# Reading the interface of a minibinder against MraZ

The target was the transcriptional regulator MraZ from Bacteroidota, possibly a single domain of it.

Target sequence: MIRFSAKHSALIDDKGRVVLPSSLKKAMGELADLPLVIEKDIYKPCLNIFPEKYWNQRLELIERQLNQFDEEDDDLLADIYENYTTVTMAPNGRINIPADFMEYAGISREVVFIGKGKSIRMWDEAQYNTAREGRKPLREMFRERLGNNPENSEG

Starting minibinder, 63 residues: QITYEELRQIARGMTLEEFSDFADRLLKELKKSGASKAAIKRLRREFIRVLLTTDFMFDDFFV

The site on MraZ centred on a helix bearing Tyr54, Gln57, Arg58, Leu61, Ile62 and Gln65. It also included the target's Ile42 and Tyr43, an acidic group (Asp70, Glu72, Asp73) and the basic Lys116 and Lys118. The binder met it with helices 2 and 3 and a C-terminal loop.

None of these binders was made or assayed; all structures and binding effects were computed. Each mutant was compared with the reference, the best design up to that point.

## 1. L51I and F58Y

Predicted binding improved with L51I and F58Y. In binder helix 3, Ile51 kept leucine's contacts with target Leu61 and Ile62, adding packing and a backbone hydrogen bond with Arg58. In the binder's terminal loop, Tyr58 still lay against target Tyr54 and Lys118, but also reached Met1 and Ile2 and hydrogen-bonded to the Ile2 backbone. Either the branched side chain or the new hydroxyl could have helped. Both mutations were kept.

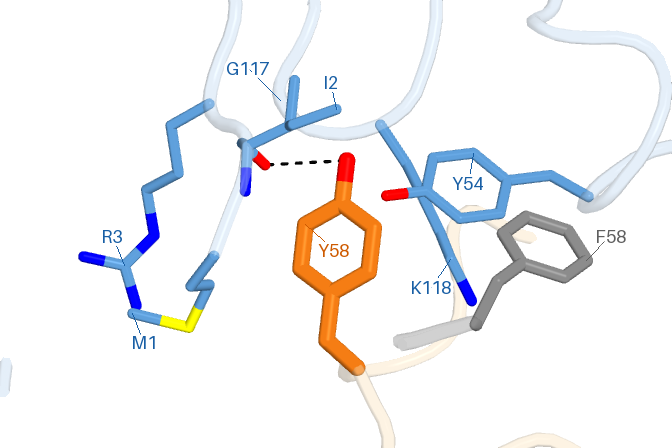
F58Y near target Met1, Ile2, Tyr54 and Lys118, with the old binder laid onto the new pose, the old side chain gray, the new one orange and target residues blue. Only one of the repeated predictions is pictured each time, with dashes for its possible hydrogen bonds; a bond that most other predictions lack is treated as absent in the text.

## 2. I51D

I51D had a strongly negative predicted effect. Binder Ile51 had rested against target Arg58, Leu61 and Ile62, whereas the mutant could not be placed reliably on MraZ. Burying a carboxylate beside two hydrophobic side chains probably cost more than the nearby arginine could repay. Ile51 stayed.

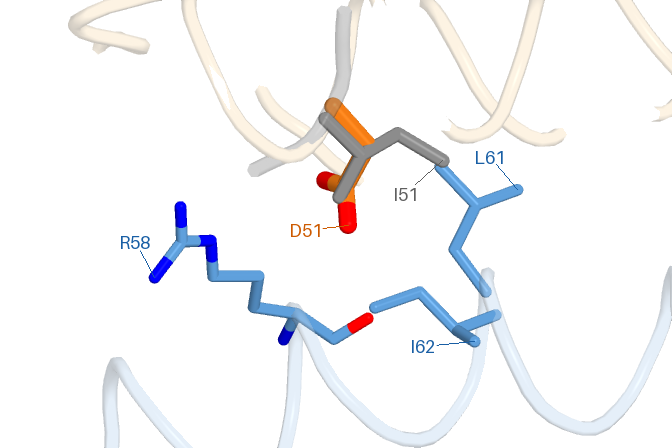
I51D beside target Arg58, Leu61 and Ile62.

## 3. R44Y and D55E

With R44Y and D55E, predicted affinity was much lower. Arg44 in binder helix 3 had packed against and hydrogen-bonded to target Gln65, while the binder's loop residue Asp55 had only grazed target Lys116 and Ser119. The mutant gave no dependable binding arrangement. A rigid ring may have replaced the flexible arginine poorly, but neither mutation was tried alone. Both were dropped.

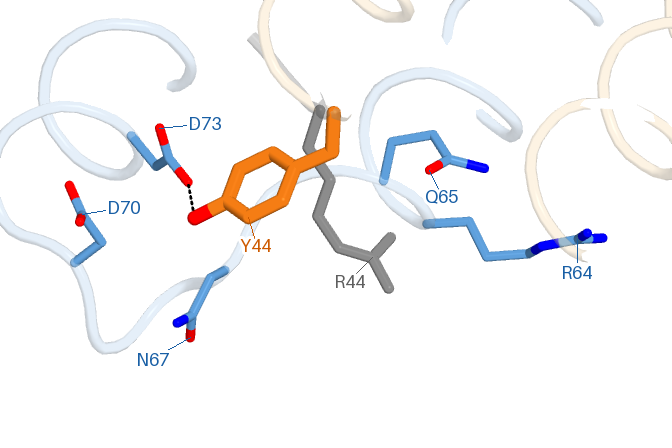
R44Y with target Arg64, Gln65, Asn67, Asp70 and Asp73.

## 4. R45H and F62Y

The predicted effect of R45H with F62Y was positive. In binder helix 3, His45 exchanged arginine's salt bridge to target Asp73 for a hydrogen bond and stayed against Leu76, suggesting that a compact polar ring sufficed. In the binder's loop, Phe62 had touched target Lys53 and Gln57, but Tyr62 found no lasting partner. These contacts did not readily explain the gain. This mutant became the reference.

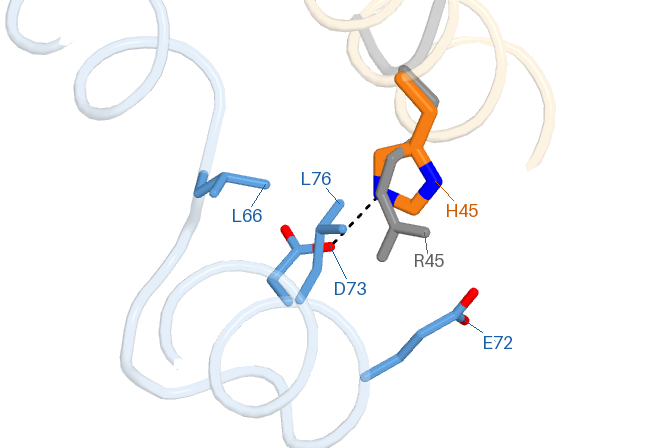
R45H among target Leu66, Glu72, Asp73 and Leu76.

## 5. L16I

L16I raised predicted affinity and was carried forward. From binder helix 2, both leucine and isoleucine contacted target Gln57, Arg58 and Leu61, so moving the branch point may have refined the fit. The loop's contacts also shifted: binder Tyr58 left target Met1 and Ile2 for Gln57 and Arg58, and binder Asp59 gained a backbone hydrogen bond with target Gln57. The earlier bond to target Ile2 was apparently dispensable.

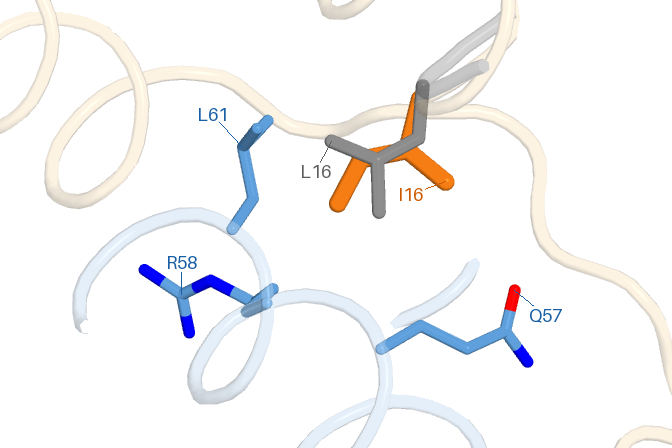
L16I against target Gln57, Arg58 and Leu61.

## 6. R12V and I16F

Together, R12V and I16F sharply reduced predicted binding. Binder loop position 12 had no stable target contact in either form. Binder Phe16 still met target Gln57 and Leu61 but lost Arg58, and binder Ser20, Thr53 and Tyr58 each lost a packing contact. The ring was plausibly too bulky, although R12V could have contributed. The reference stood.

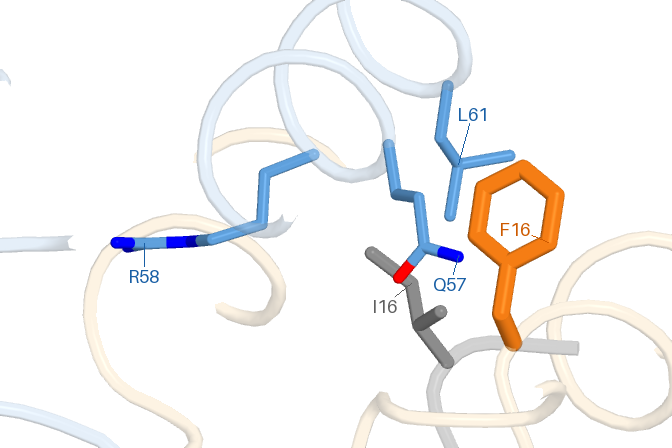
I16F with target Gln57, Arg58 and Leu61.

## 7. M57E and D60E

Predicted affinity was higher with M57E and D60E, both in the binder's terminal loop. Where Met57 had simply leaned on target Lys118, Glu57 formed salt bridges with target Arg3 and Lys118. Binder Glu60 preserved aspartate's packing and hydrogen bond with target Tyr54, adding a salt bridge to Lys118 and a backbone hydrogen bond with Lys53. Binder Thr54 and Tyr58 also gained hydrogen bonds to target Arg58. Long acidic side chains appeared well matched to this basic patch, and both entered the reference.

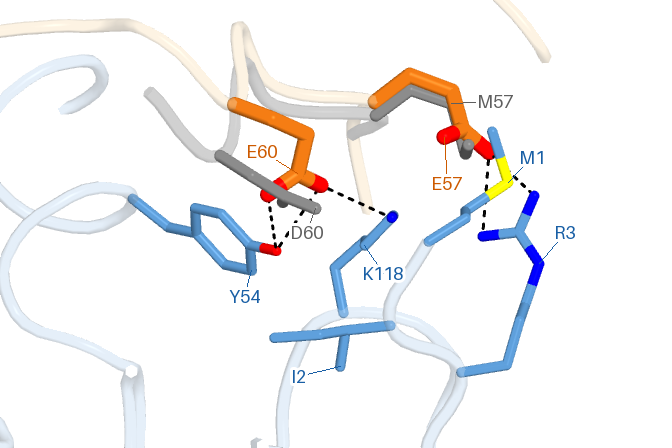
D60E and M57E near target Arg3, Tyr54 and Lys118.

## 8. I16G and Y62F

Combining I16G with Y62F left predicted affinity far lower. Lacking a side chain, binder Gly16 merely brushed target Leu61, where isoleucine had covered Gln57, Arg58 and Leu61. Binder Tyr62 had by now settled against target Lys53, Asn56 and Gln57 and hydrogen-bonded to the target's Glu60; phenylalanine, without the hydroxyl, held none of these. Either loss could have mattered, and neither mutation was retained.

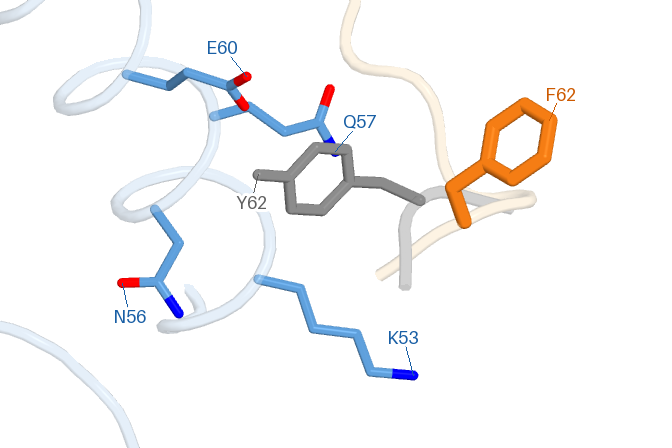
Y62F near target Lys53, Asn56, Gln57 and Glu60.

## 9. R49A and E60Q

R49A with E60Q reduced predicted binding. Shortening Arg49 in binder helix 3 removed its hydrogen bond to target Tyr43. The binder's neutral Gln60 still touched target Tyr54 but lost glutamate's hydrogen bonds and its salt bridge to Lys118. The weakened polar network was the likely cause, though each mutation's share was unclear. Both were discarded.

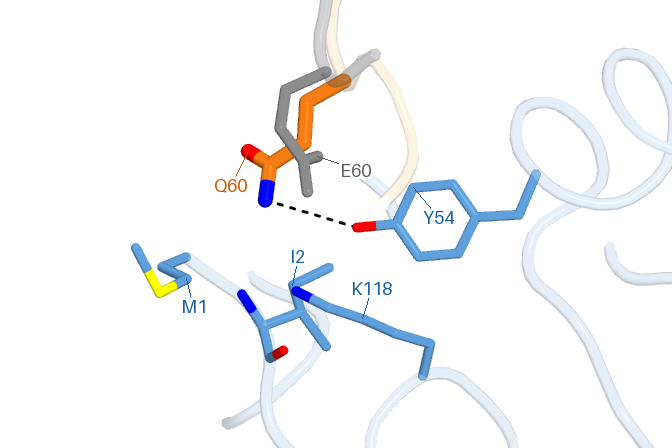
E60Q with target Met1, Ile2, Tyr54 and Lys118.

## 10. T15D and I48V

Predicted binding was essentially unchanged by T15D and I48V. Binder loop position 15 engaged the target neither before nor after. In binder helix 3, Val48 reached the same target residues as isoleucine (Ile62, Gln65 and Leu66), so a slightly smaller branched side chain seemed adequate. The reference was retained.

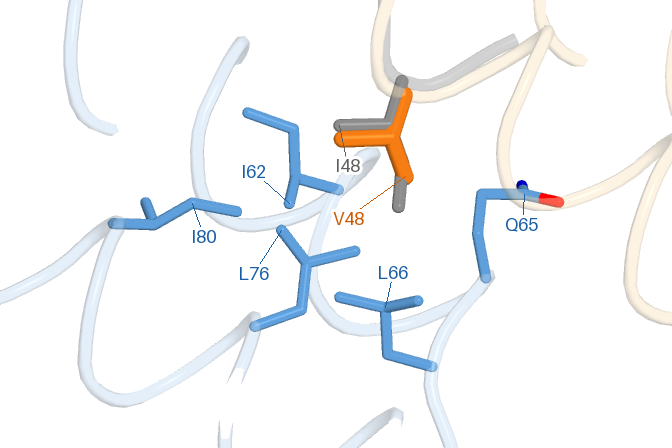
I48V among target Ile62, Gln65, Leu66, Leu76 and Ile80.

## 11. E17H

E17H had a roughly neutral predicted effect and was not adopted. Neither glutamate nor histidine at this position in binder helix 2 held a contact with MraZ, which probably explained why the charge mattered little.

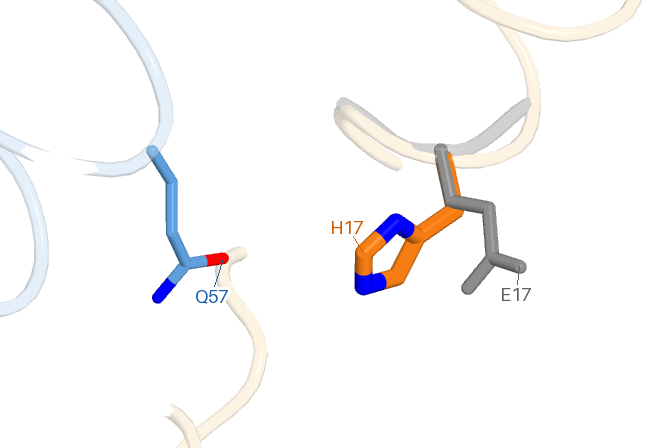
E17H near target Gln57.

## 12. E17H and K31A

Pairing E17H with K31A left predicted affinity about level. Binder His17 now skimmed target Gln57, while position 31, further along binder helix 2, had no regular partner as lysine or alanine. Such a glancing contact apparently added little, and the reference stood.

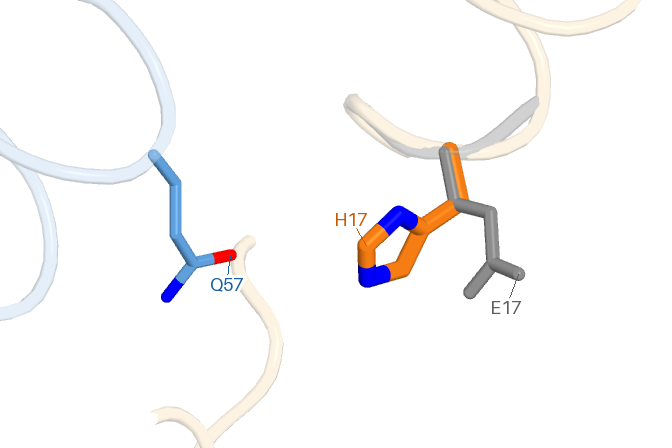
E17H in the double mutant, with target Gln57.

## 13. I48V and F61N

I48V and F61N made little difference to predicted binding. Binder Val48 again preserved the packing with target Ile62, Gln65 and Leu66. Binder loop position 61 lacked a persistent target contact with either side chain, suggesting that the interface did not need its aromatic ring. Neither mutation was kept.

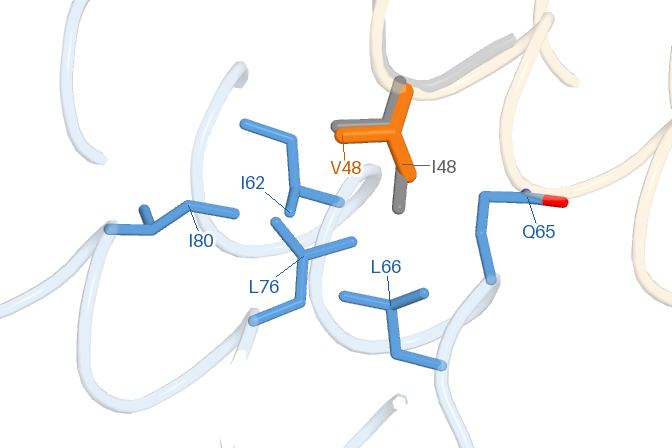
I48V with target Ile62, Gln65 and Leu66.

## 14. I40L

Predicted affinity stayed about the same with I40L. Although in binder helix 3, position 40 did not consistently touch MraZ as either isomer, so this conservative exchange presumably had little to alter. Ile40 remained.

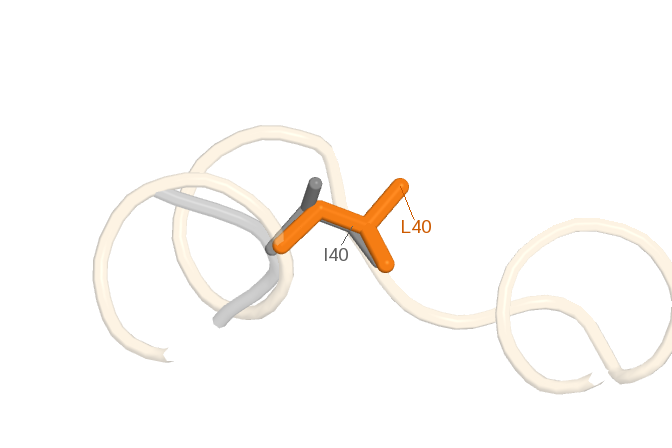
I40L, with no target residue close enough to be drawn.

## 15. R42E

R42E left predicted binding practically unchanged. Neither arginine nor glutamate at this position in binder helix 3 had a stable target partner, which may be why even a charge reversal was tolerated. The reference kept Arg42.

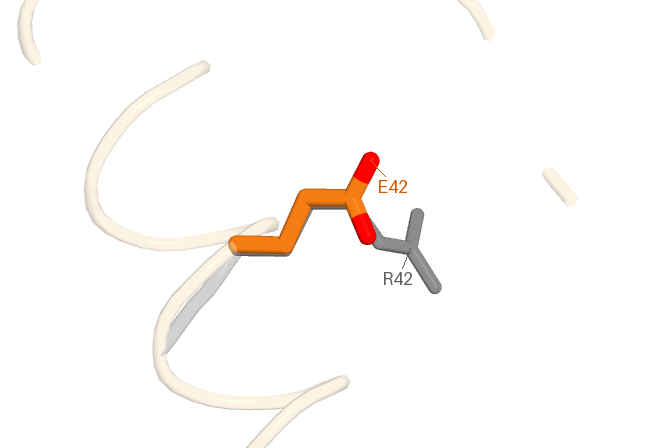
R42E, with no target residue within drawing range.

## 16. I48Y and E57L

The predicted effect of I48Y with E57L was strongly negative. Binder Tyr48 retained target Ile62 and Leu66 and reached Ile80, but lost Gln65. Binder Leu57 gave up the salt bridges to target Arg3 and Lys118, scarcely reaching the latter. Binder Ser20 also came off target Leu61, and binder Arg44 and Arg49 lost their hydrogen bonds. The large ring may have displaced helix 3, the missing charge may have loosened the loop, or both. The mutations were rejected.

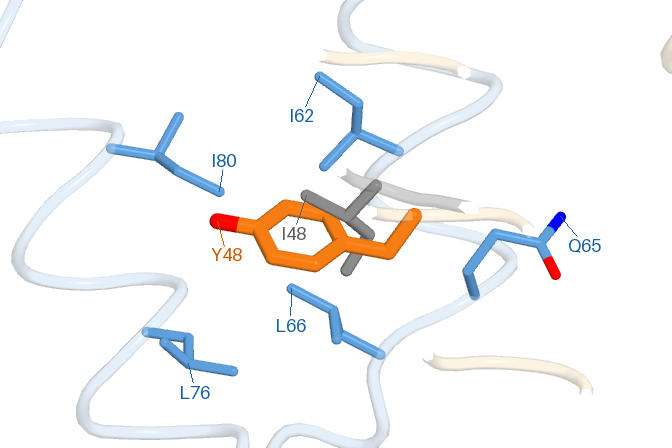
I48Y among target Ile62, Gln65, Leu66 and Ile80.

## The final design and what MraZ favored

Mutant 7 was the best overall, carrying L16I, R45H, L51I, M57E, F58Y, D60E and F62Y. Its predicted binding was greatly improved over the start, and its interface was modelled with confidence.

Final sequence: QITYEELRQIARGMTIEEFSDFADRLLKELKKSGASKAAIKRLRHEFIRVILTTDFEYDEFYV

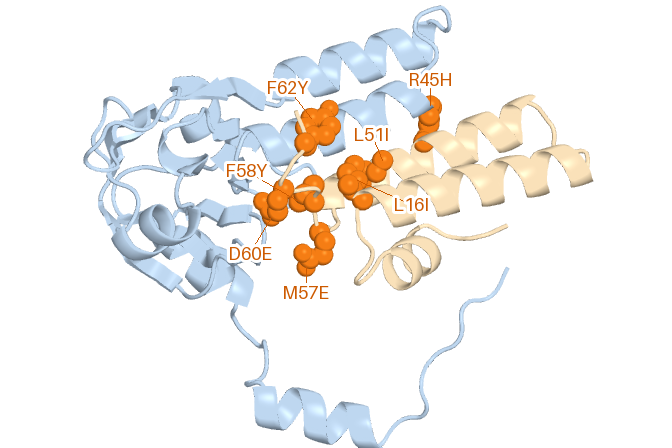
The final complex, with the target pale blue, the binder pale orange and side chains that differ from the start as orange spheres.

The predictions favored medium-sized aliphatic side chains over target Leu61, Ile62 and Leu66, supplied by binder Ile16, Ile48, Ile51 and Leu52. Isoleucine outperformed leucine at binder position 16, and valine was tolerated at 48.

Around this core, they favored complementary polar groups. Binder Lys41 and His45 met the target's acidic patch, while binder Arg44 and Arg49 hydrogen-bonded to target Gln65 and Tyr43. In the loop, binder Asp55, Glu57 and Glu60 served the target's basic Arg3, Lys116 and Lys118, and binder Tyr58 and Tyr62 combined packing with hydrogen bonds. Binder positions 15, 17, 31, 40, 42 and 61 appeared indifferent to the mutations tried.

The clearest thing to avoid, according to the predictions, was aspartate at binder position 51. On the less certain evidence of double mutants, they also disfavored aromatic rings at binder positions 16, 44 and 48, glycine at 16, and removing the charges at 49, 57 and 60.